# Side-chain replacements in a minibinder against a Hymenobacter PepSY-like protein

The target was a beta-lactamase-inhibitor-like PepSY-like domain-containing protein from Hymenobacter.

Target sequence: MKTLFLLGAALLLAGSSQAQLITPDQVSPLAFVALQQHYPHATKVQWKKTQGLYQASFTQGPAQQSVRFTENGDVEATGAPLTIGALPASVRHTLAAHYPSRKVCQAAKYVNARTEAITYEAATCESNVSRTLVFTADGRKQHRAGRK

Starting binder sequence: SEELLHMAFSLFAEFLLSMMRSMGFSDEEILAILKDPEFQRLFRKMMRALREVVRSAESGGHPPGGTEEEAKEVLEDFADFQEFLRRRRRRRRQ

A model of the two together, with the target as the first chain:
Amino acid sequence: MKTLFLLGAALLLAGSSQAQLITPDQVSPLAFVALQQHYPHATKVQWKKTQGLYQASFTQGPAQQSVRFTENGDVEATGAPLTIGALPASVRHTLAAHYPSRKVCQAAKYVNARTEAITYEAATCESNVSRTLVFTADGRKQHRAGRK
Amino acid sequence: SEELLHMAFSLFAEFLLSMMRSMGFSDEEILAILKDPEFQRLFRKMMRALREVVRSAESGGHPPGGTEEEAKEVLEDFADFQEFLRRRRRRRRQ
Repeated sequence: MKTLFLLGAALLLAGSSQAQLITPDQVSPLAFVALQQHYPHATKVQWKKTQGLYQASFTQGPAQQSVRFTENGDVEATGAPLTIGALPASVRHTLAAHYPSRKVCQAAKYVNARTEAITYEAATCESNVSRTLVFTADGRKQHRAGRK
Repeated sequence: SEELLHMAFSLFAEFLLSMMRSMGFSDEEILAILKDPEFQRLFRKMMRALREVVRSAESGGHPPGGTEEEAKEVLEDFADFQEFLRRRRRRRRQ
């Protein structure tokens, strides 16, 4: 799939619309330190990079949480997982009407740190490729915020 | 394991932050250091070396190349980081 393009072209990987699992040493030092300062008790931390954002997903106490950091360590958004049924009805309607071939296995709610705008994300069950659709609370499909 | 690696990295990052504070760097100065490309290269080098130590320990301890060589690499990378910080501290006093 993407491995045909040598890993020496890391800039090309950064241009992908897919979120990529990364190891802690591939995270911006500012983002890594920001997580440590904001969530010092985080466990089971997993990092992803997509569209210039560093997302940490982790457990803190009984709760699972996610935070998206800029390369400079600023919090762009915070999030938490949802069950599929907890997505707004408008979002579920759009999924059924416009994305009927997409099986959704994971959902999440994100809050933008600056505007407090709420978005909902639905991730597919595909074993080889994780694709995430992003919606406003009224069910409108949206582009990922990190590039715009 | 990923949990052990992340825990080791988190402890190391907290150690570095604590050391910078103990050397008298303010929060603003620490943010500037974190943004410095030389710091970022040194940090990534130290993190890669720490990963090799953790991986070696998890595999039962005596891969080709040896843990002595890995430990030496960690110490050398840390010495480079200490020199970077001393240079920044000297600029404060000038």

All structures and binding effects described here were computed, and none was measured.

(1) The model indicated that H6Q left the interface with the target intact. Like His6, Gln6 in the binder's first helix lay against the target's Phe32 and Val45, and it added a hydrogen bond to Trp47. That bond brought no evident benefit, and the starting design remained the current lead.

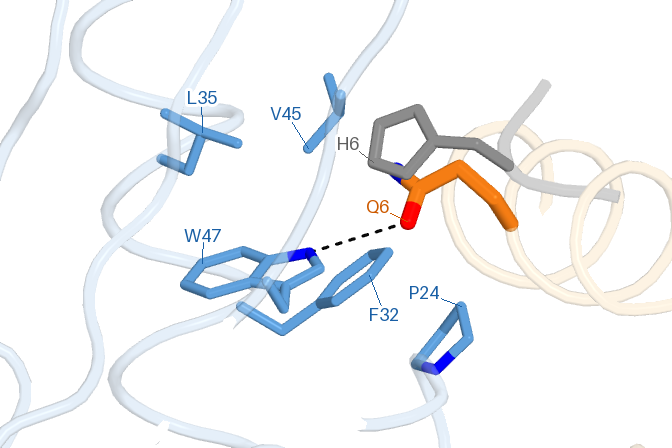
H6Q near the target's Phe32, Val45 and Trp47, with the old side chain in gray, the new one in orange and target residues in blue. In every panel, a dashed line is a polar contact in that particular model; the description keeps to bonds found in a majority of the models.

(2) Next to the current lead, the R44N variant was predicted to bind worse. Arg44, in the third helix, had hydrogen-bonded to the target backbone at Asp25 and Val27. Asparagine was probably too short to do so, although the variant could not be placed reliably on the target.

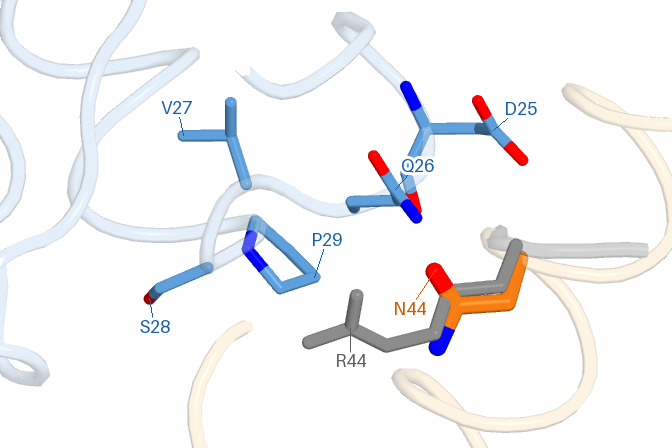
R44N overlaid on the earlier design's pose, near target residues Asp25, Val27 and Pro29.

(3) One would expect the F9D variant to bind more weakly than the current lead. Phe9, in the first helix, had covered the target's Pro24, Asp25 and Phe32. The variant's binding mode was uncertain, but a carboxylate would plausibly suit neither the nonpolar rings nor the like charge of Asp25.

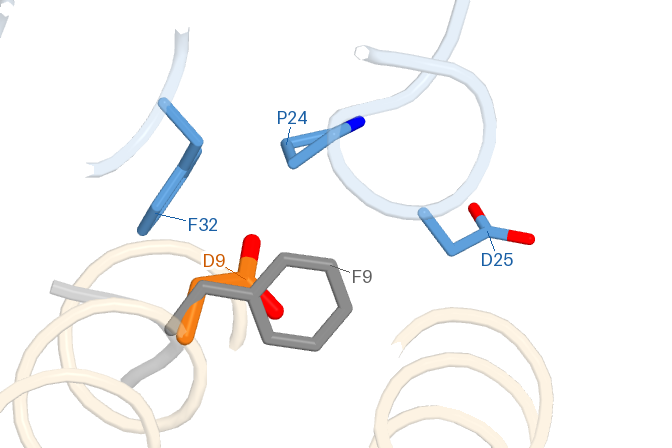
F9D beside the target's Pro24, Asp25 and Phe32.

(4) With F9M and R51K together, the computed affinity was far higher, and this variant became the current lead. Met9 kept the partners of Phe9. Lys51, in the third helix, retained the salt bridge to the target's Asp25 but gave up Thr23. The binder's His6 gained contact with Pro24 and a hydrogen bond to Trp47, while its Arg44 lost the bond to Val27 and settled against Pro29. More flexible packing may have helped, but neither replacement could be credited alone.

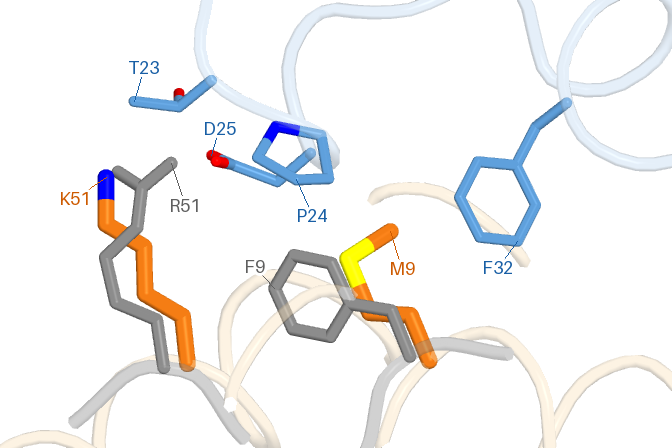
F9M and R51K with target residues Thr23, Pro24, Asp25 and Phe32.

(5) Judged against the current lead, the modelled hold of the L5V and L11Y variant was neither firmer nor looser. Shortening Leu5 removed its contact with the target's Pro24, and Tyr11 lost the marginal contact of Leu11 with Gln36. Both first-helix positions appeared peripheral, and the pair was not retained.

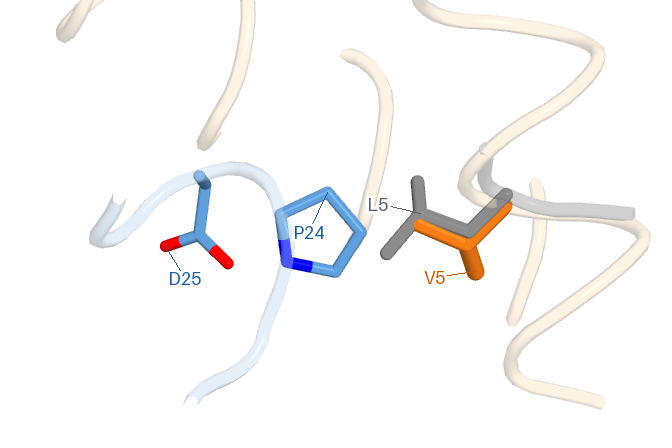
L5V near the target's Pro24 and Asp25.

(6) With F39Y, the predicted affinity fell. Phe39, in the third helix, had only grazed the target's Pro29, and Tyr39 made no lasting contact. The binder's Leu34 also left the target's Val33, so the added hydroxyl may have disturbed neighboring packing.

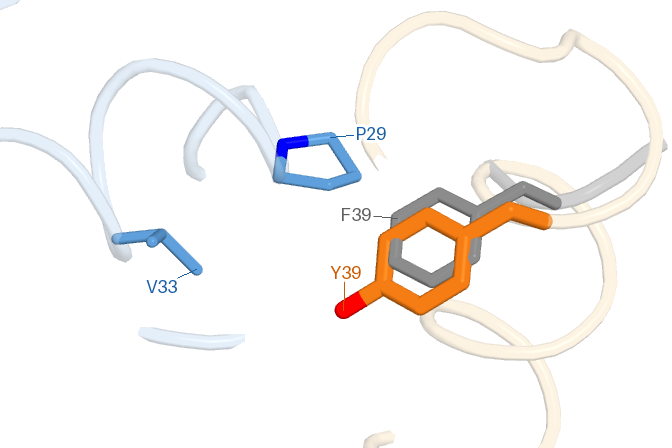
F39Y near the target's Pro29 and Val33.

(7) In the model, L34F and R48P together weakened the interface. Phe34, in the second helix, met the target's Leu30 and Val33 as leucine had, while Pro48 lost only a slight contact with Asp25. Proline may have strained the third helix, since it lacks a backbone hydrogen-bond donor, but its effect was not isolated.

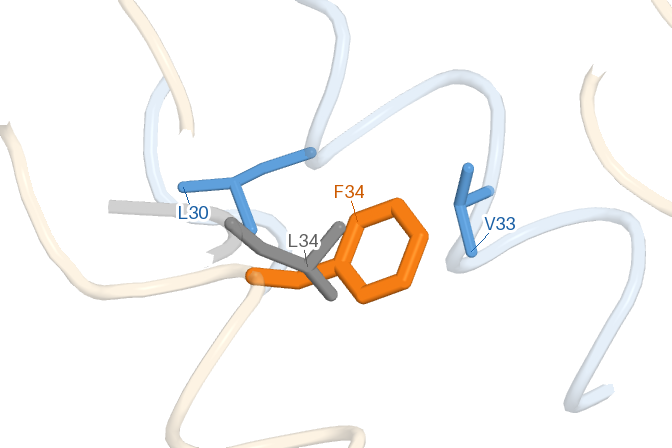
L34F beside the target's Leu30 and Val33.

(8) The variant carrying S10D and F39V was predicted to bind worse than the current lead. Ser10, in the first helix, had hydrogen-bonded to the target's Gln36, whereas Asp10 merely brushed Gln36 and Phe32. Val39 did not reach Pro29, and the binder's His6 lost Phe32 and Val45. New contacts elsewhere apparently failed to compensate, and either replacement could have been responsible.

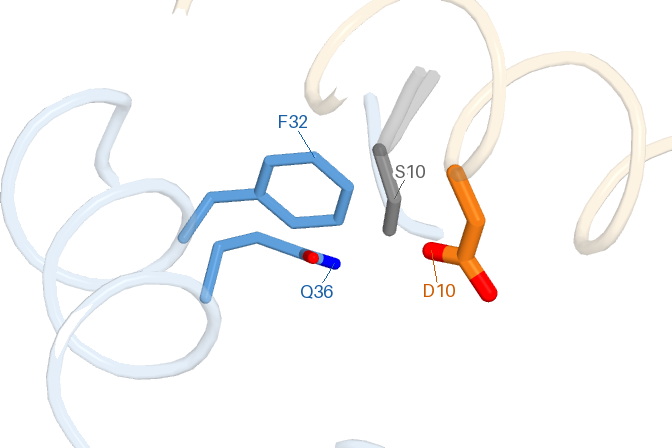
S10D beside the target's Phe32 and Gln36.

(9) The K51I variant would be expected to bind less tightly than the current lead. Ile51 still lay against the target's Asp25 but could not form the salt bridge, which suggested that charge mattered here. The binder also lost its hydrogen bond from His6 to Trp47 and its second-helix contacts with Leu30.

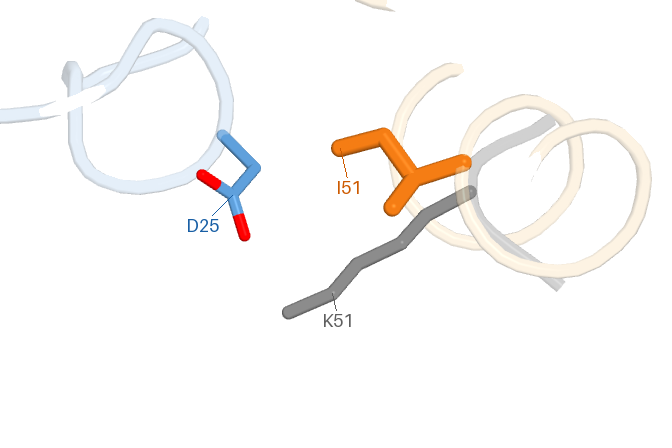
K51I beside the target's Asp25, with the old binder overlaid on the new pose.

(10) The computed affinity of the L17A variant was about the same as that of the current lead, which was kept. The target's Val33 lost contact with both this first-helix position and the binder's Leu34, implying that these nonpolar contacts contributed little.

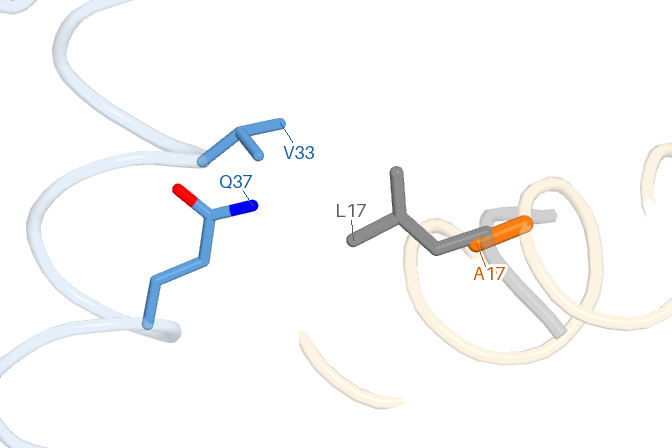
L17A near the target's Val33 and Gln37.

(11) Judged against the current lead, the predicted hold of the M47A variant was far firmer, and it took over as lead. Met47, in the third helix, had scarcely met the target's Asp25, yet the smaller Ala47 rested against it. The binder's Leu5 also reached Asp25, and its Phe43 reached Val33. Removing bulk probably let the helices seat more closely.

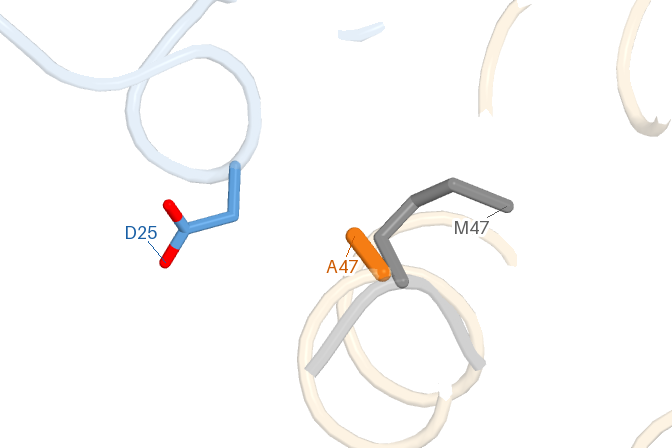
M47A beside the target's Asp25.

(12) With D27F, the modelled affinity dropped. Neither side chain at this second-helix position engaged the target consistently, so the contacts did not explain the result.

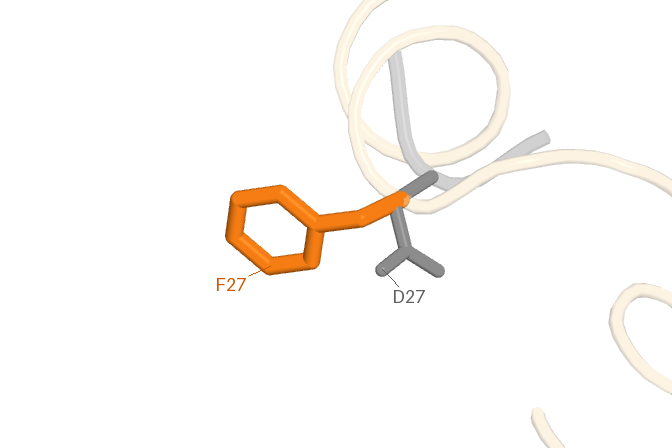
D27F, with no target residue close enough to be drawn.

(13) The model indicated that H6Q combined with A13H greatly weakened the interface. The binder adopted a different pose, in which Gln6 touched the target's Thr23 instead of Pro24, Phe32, Val45 and Trp47. Ala13, also in the first helix, had just skimmed Val33, whereas His13 pressed on Phe32. Because H6Q had been tolerated in the starting design, crowding by His13 was the likelier cause, though it was not tested alone.

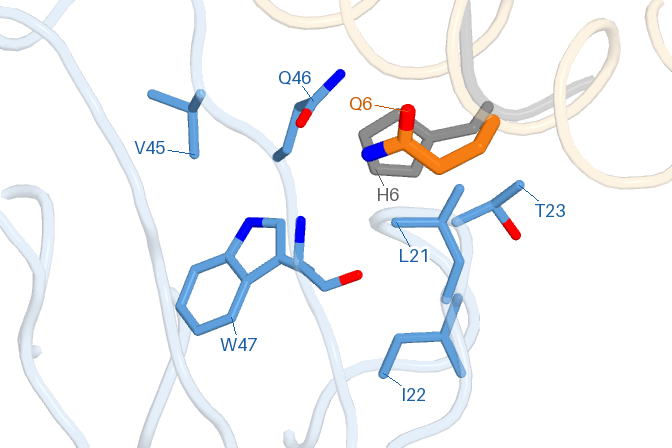
H6Q near target residues Thr23, Val45 and Trp47, with the old binder overlaid on the new pose.

(14) Next to the current lead, the S10I variant was predicted to bind far worse. Ile10 contacted the target's Phe32 and Gln36 but had no hydroxyl to hydrogen-bond with the latter, and the binder's Leu17 lost Gln37. Nonpolar bulk seemed a poor substitute for a small polar group.

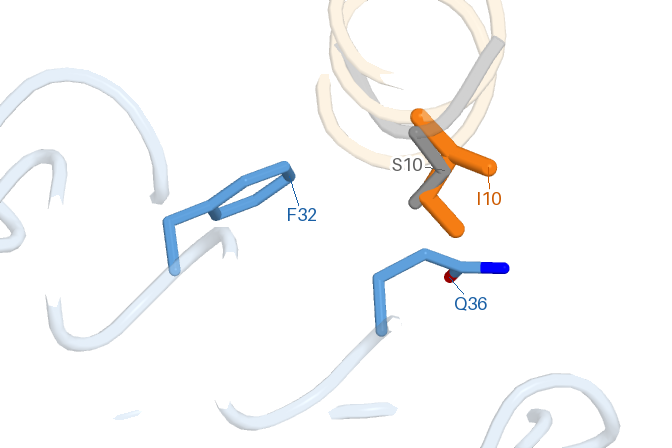
S10I beside the target's Phe32 and Gln36.

(15) One would expect the E2N variant to bind about as tightly as the current lead, which stayed in place. Asn2, at the start of the first helix, lay against the target's Thr23 and Pro24 as Glu2 had, so the negative charge appeared dispensable.

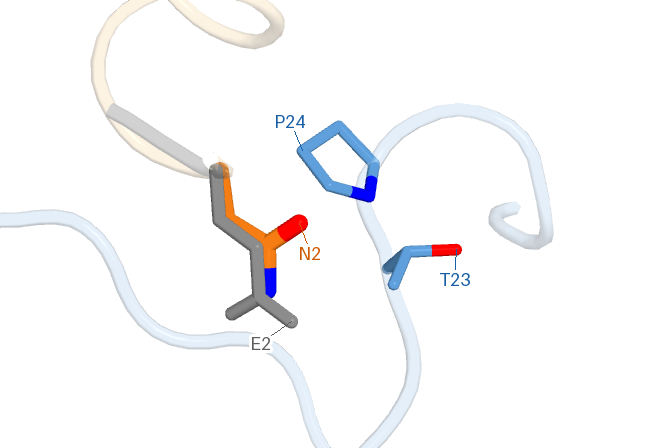
E2N beside the target's Thr23 and Pro24.

(16) The computed affinity of the E2L variant was essentially that of the current lead, and it was not carried forward. Leu2 kept the target's Thr23 but lost Pro24, again suggesting a permissive position.

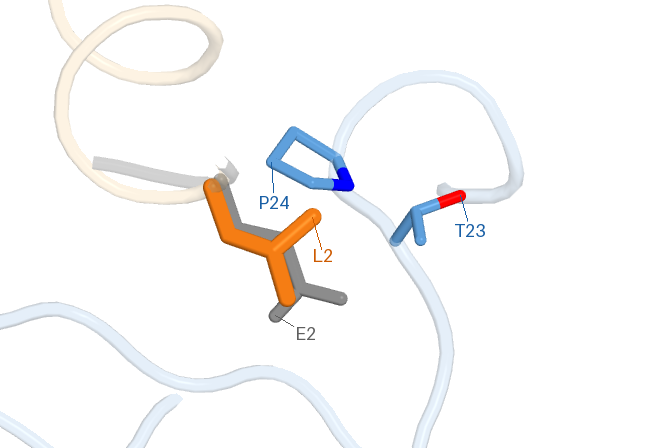
E2L near the target's Thr23 and Pro24.

(17) With S10E and Q40N, the modelled hold on the target was far looser than that of the current lead. Glu10 lay against the target's Phe32 and Gln36 and made a backbone hydrogen bond with the latter. The shorter Asn40, in the third helix, kept Pro29 but lost Leu30, and the binder's Leu17 left Val33 and Gln37. The two effects were inseparable, but every replacement of Ser10 had been larger and had accompanied a decline, consistent with limited room.

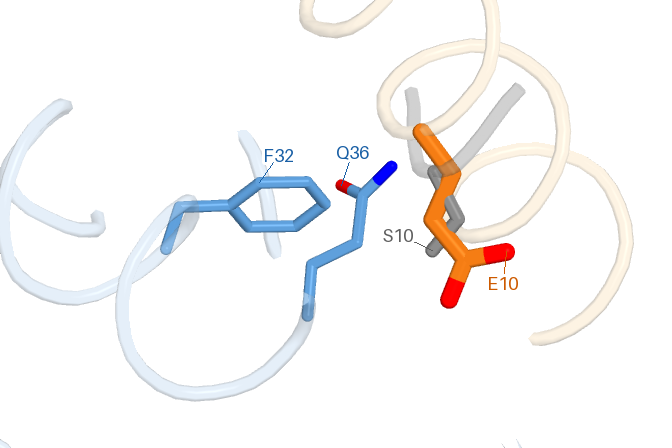
S10E beside the target's Phe32 and Gln36.

(18) With R44D, the predicted affinity fell steeply. Arg44 had rested on the target's Pro29, which Asp44 hardly reached. The pose shifted, and the binder's Met9 lost Pro24 and Asp25, despite new contacts around Val33, Gln36 and Gln37. Together with R44N, this suggested a need for length, positive charge or both near the acidic Asp25.

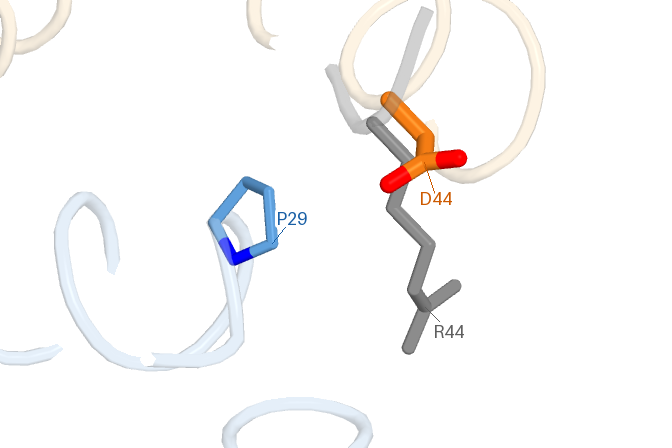
R44D near the target's Pro29, with the old binder overlaid on the new pose.

The best design overall was that of trial 11, carrying F9M, M47A and R51K. It had a confidently modelled interface and was predicted to bind far better than the starting design.

Final binder sequence: SEELLHMAMSLFAEFLLSMMRSMGFSDEEILAILKDPEFQRLFRKMARALKEVVRSAESGGHPPGGTEEEAKEVLEDFADFQEFLRRRRRRRRQ

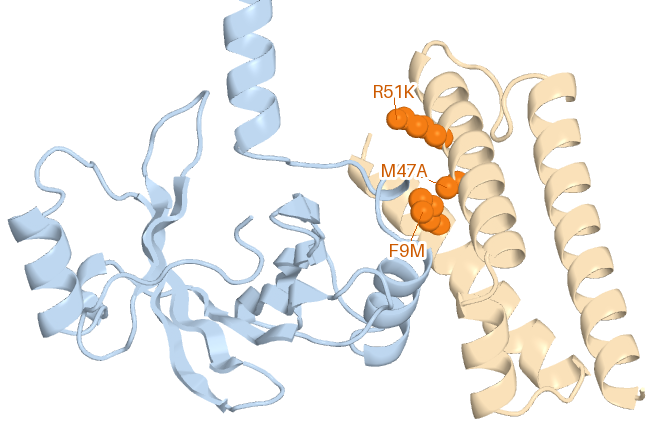
The final complex, with the target in pale blue, the binder in pale orange and the side chains that differ from the start as orange spheres.

The predictions favored a first helix that covered the target's Pro24 and Phe32 with His6 and a nonpolar residue such as Met9, and offered Gln36 a small hydrogen-bonding partner, Ser10. In the third helix, they favored a positive charge at position 51 to pair with Asp25, a small side chain at 47 and the long, basic Arg44 against Pro29. The binder's Gln40 and Phe43 also covered Pro29, while Leu34 and Lys35 met Val33 and Leu30, though their individual contributions were unresolved. Binder positions 2, 5, 11 and 17 tolerated the replacements tried. The predictions disfavored acidic residues at 9 and 44, larger side chains at 10, tyrosine at 39 and phenylalanine at 27, and, less certainly, bulk at 13 and proline at 48.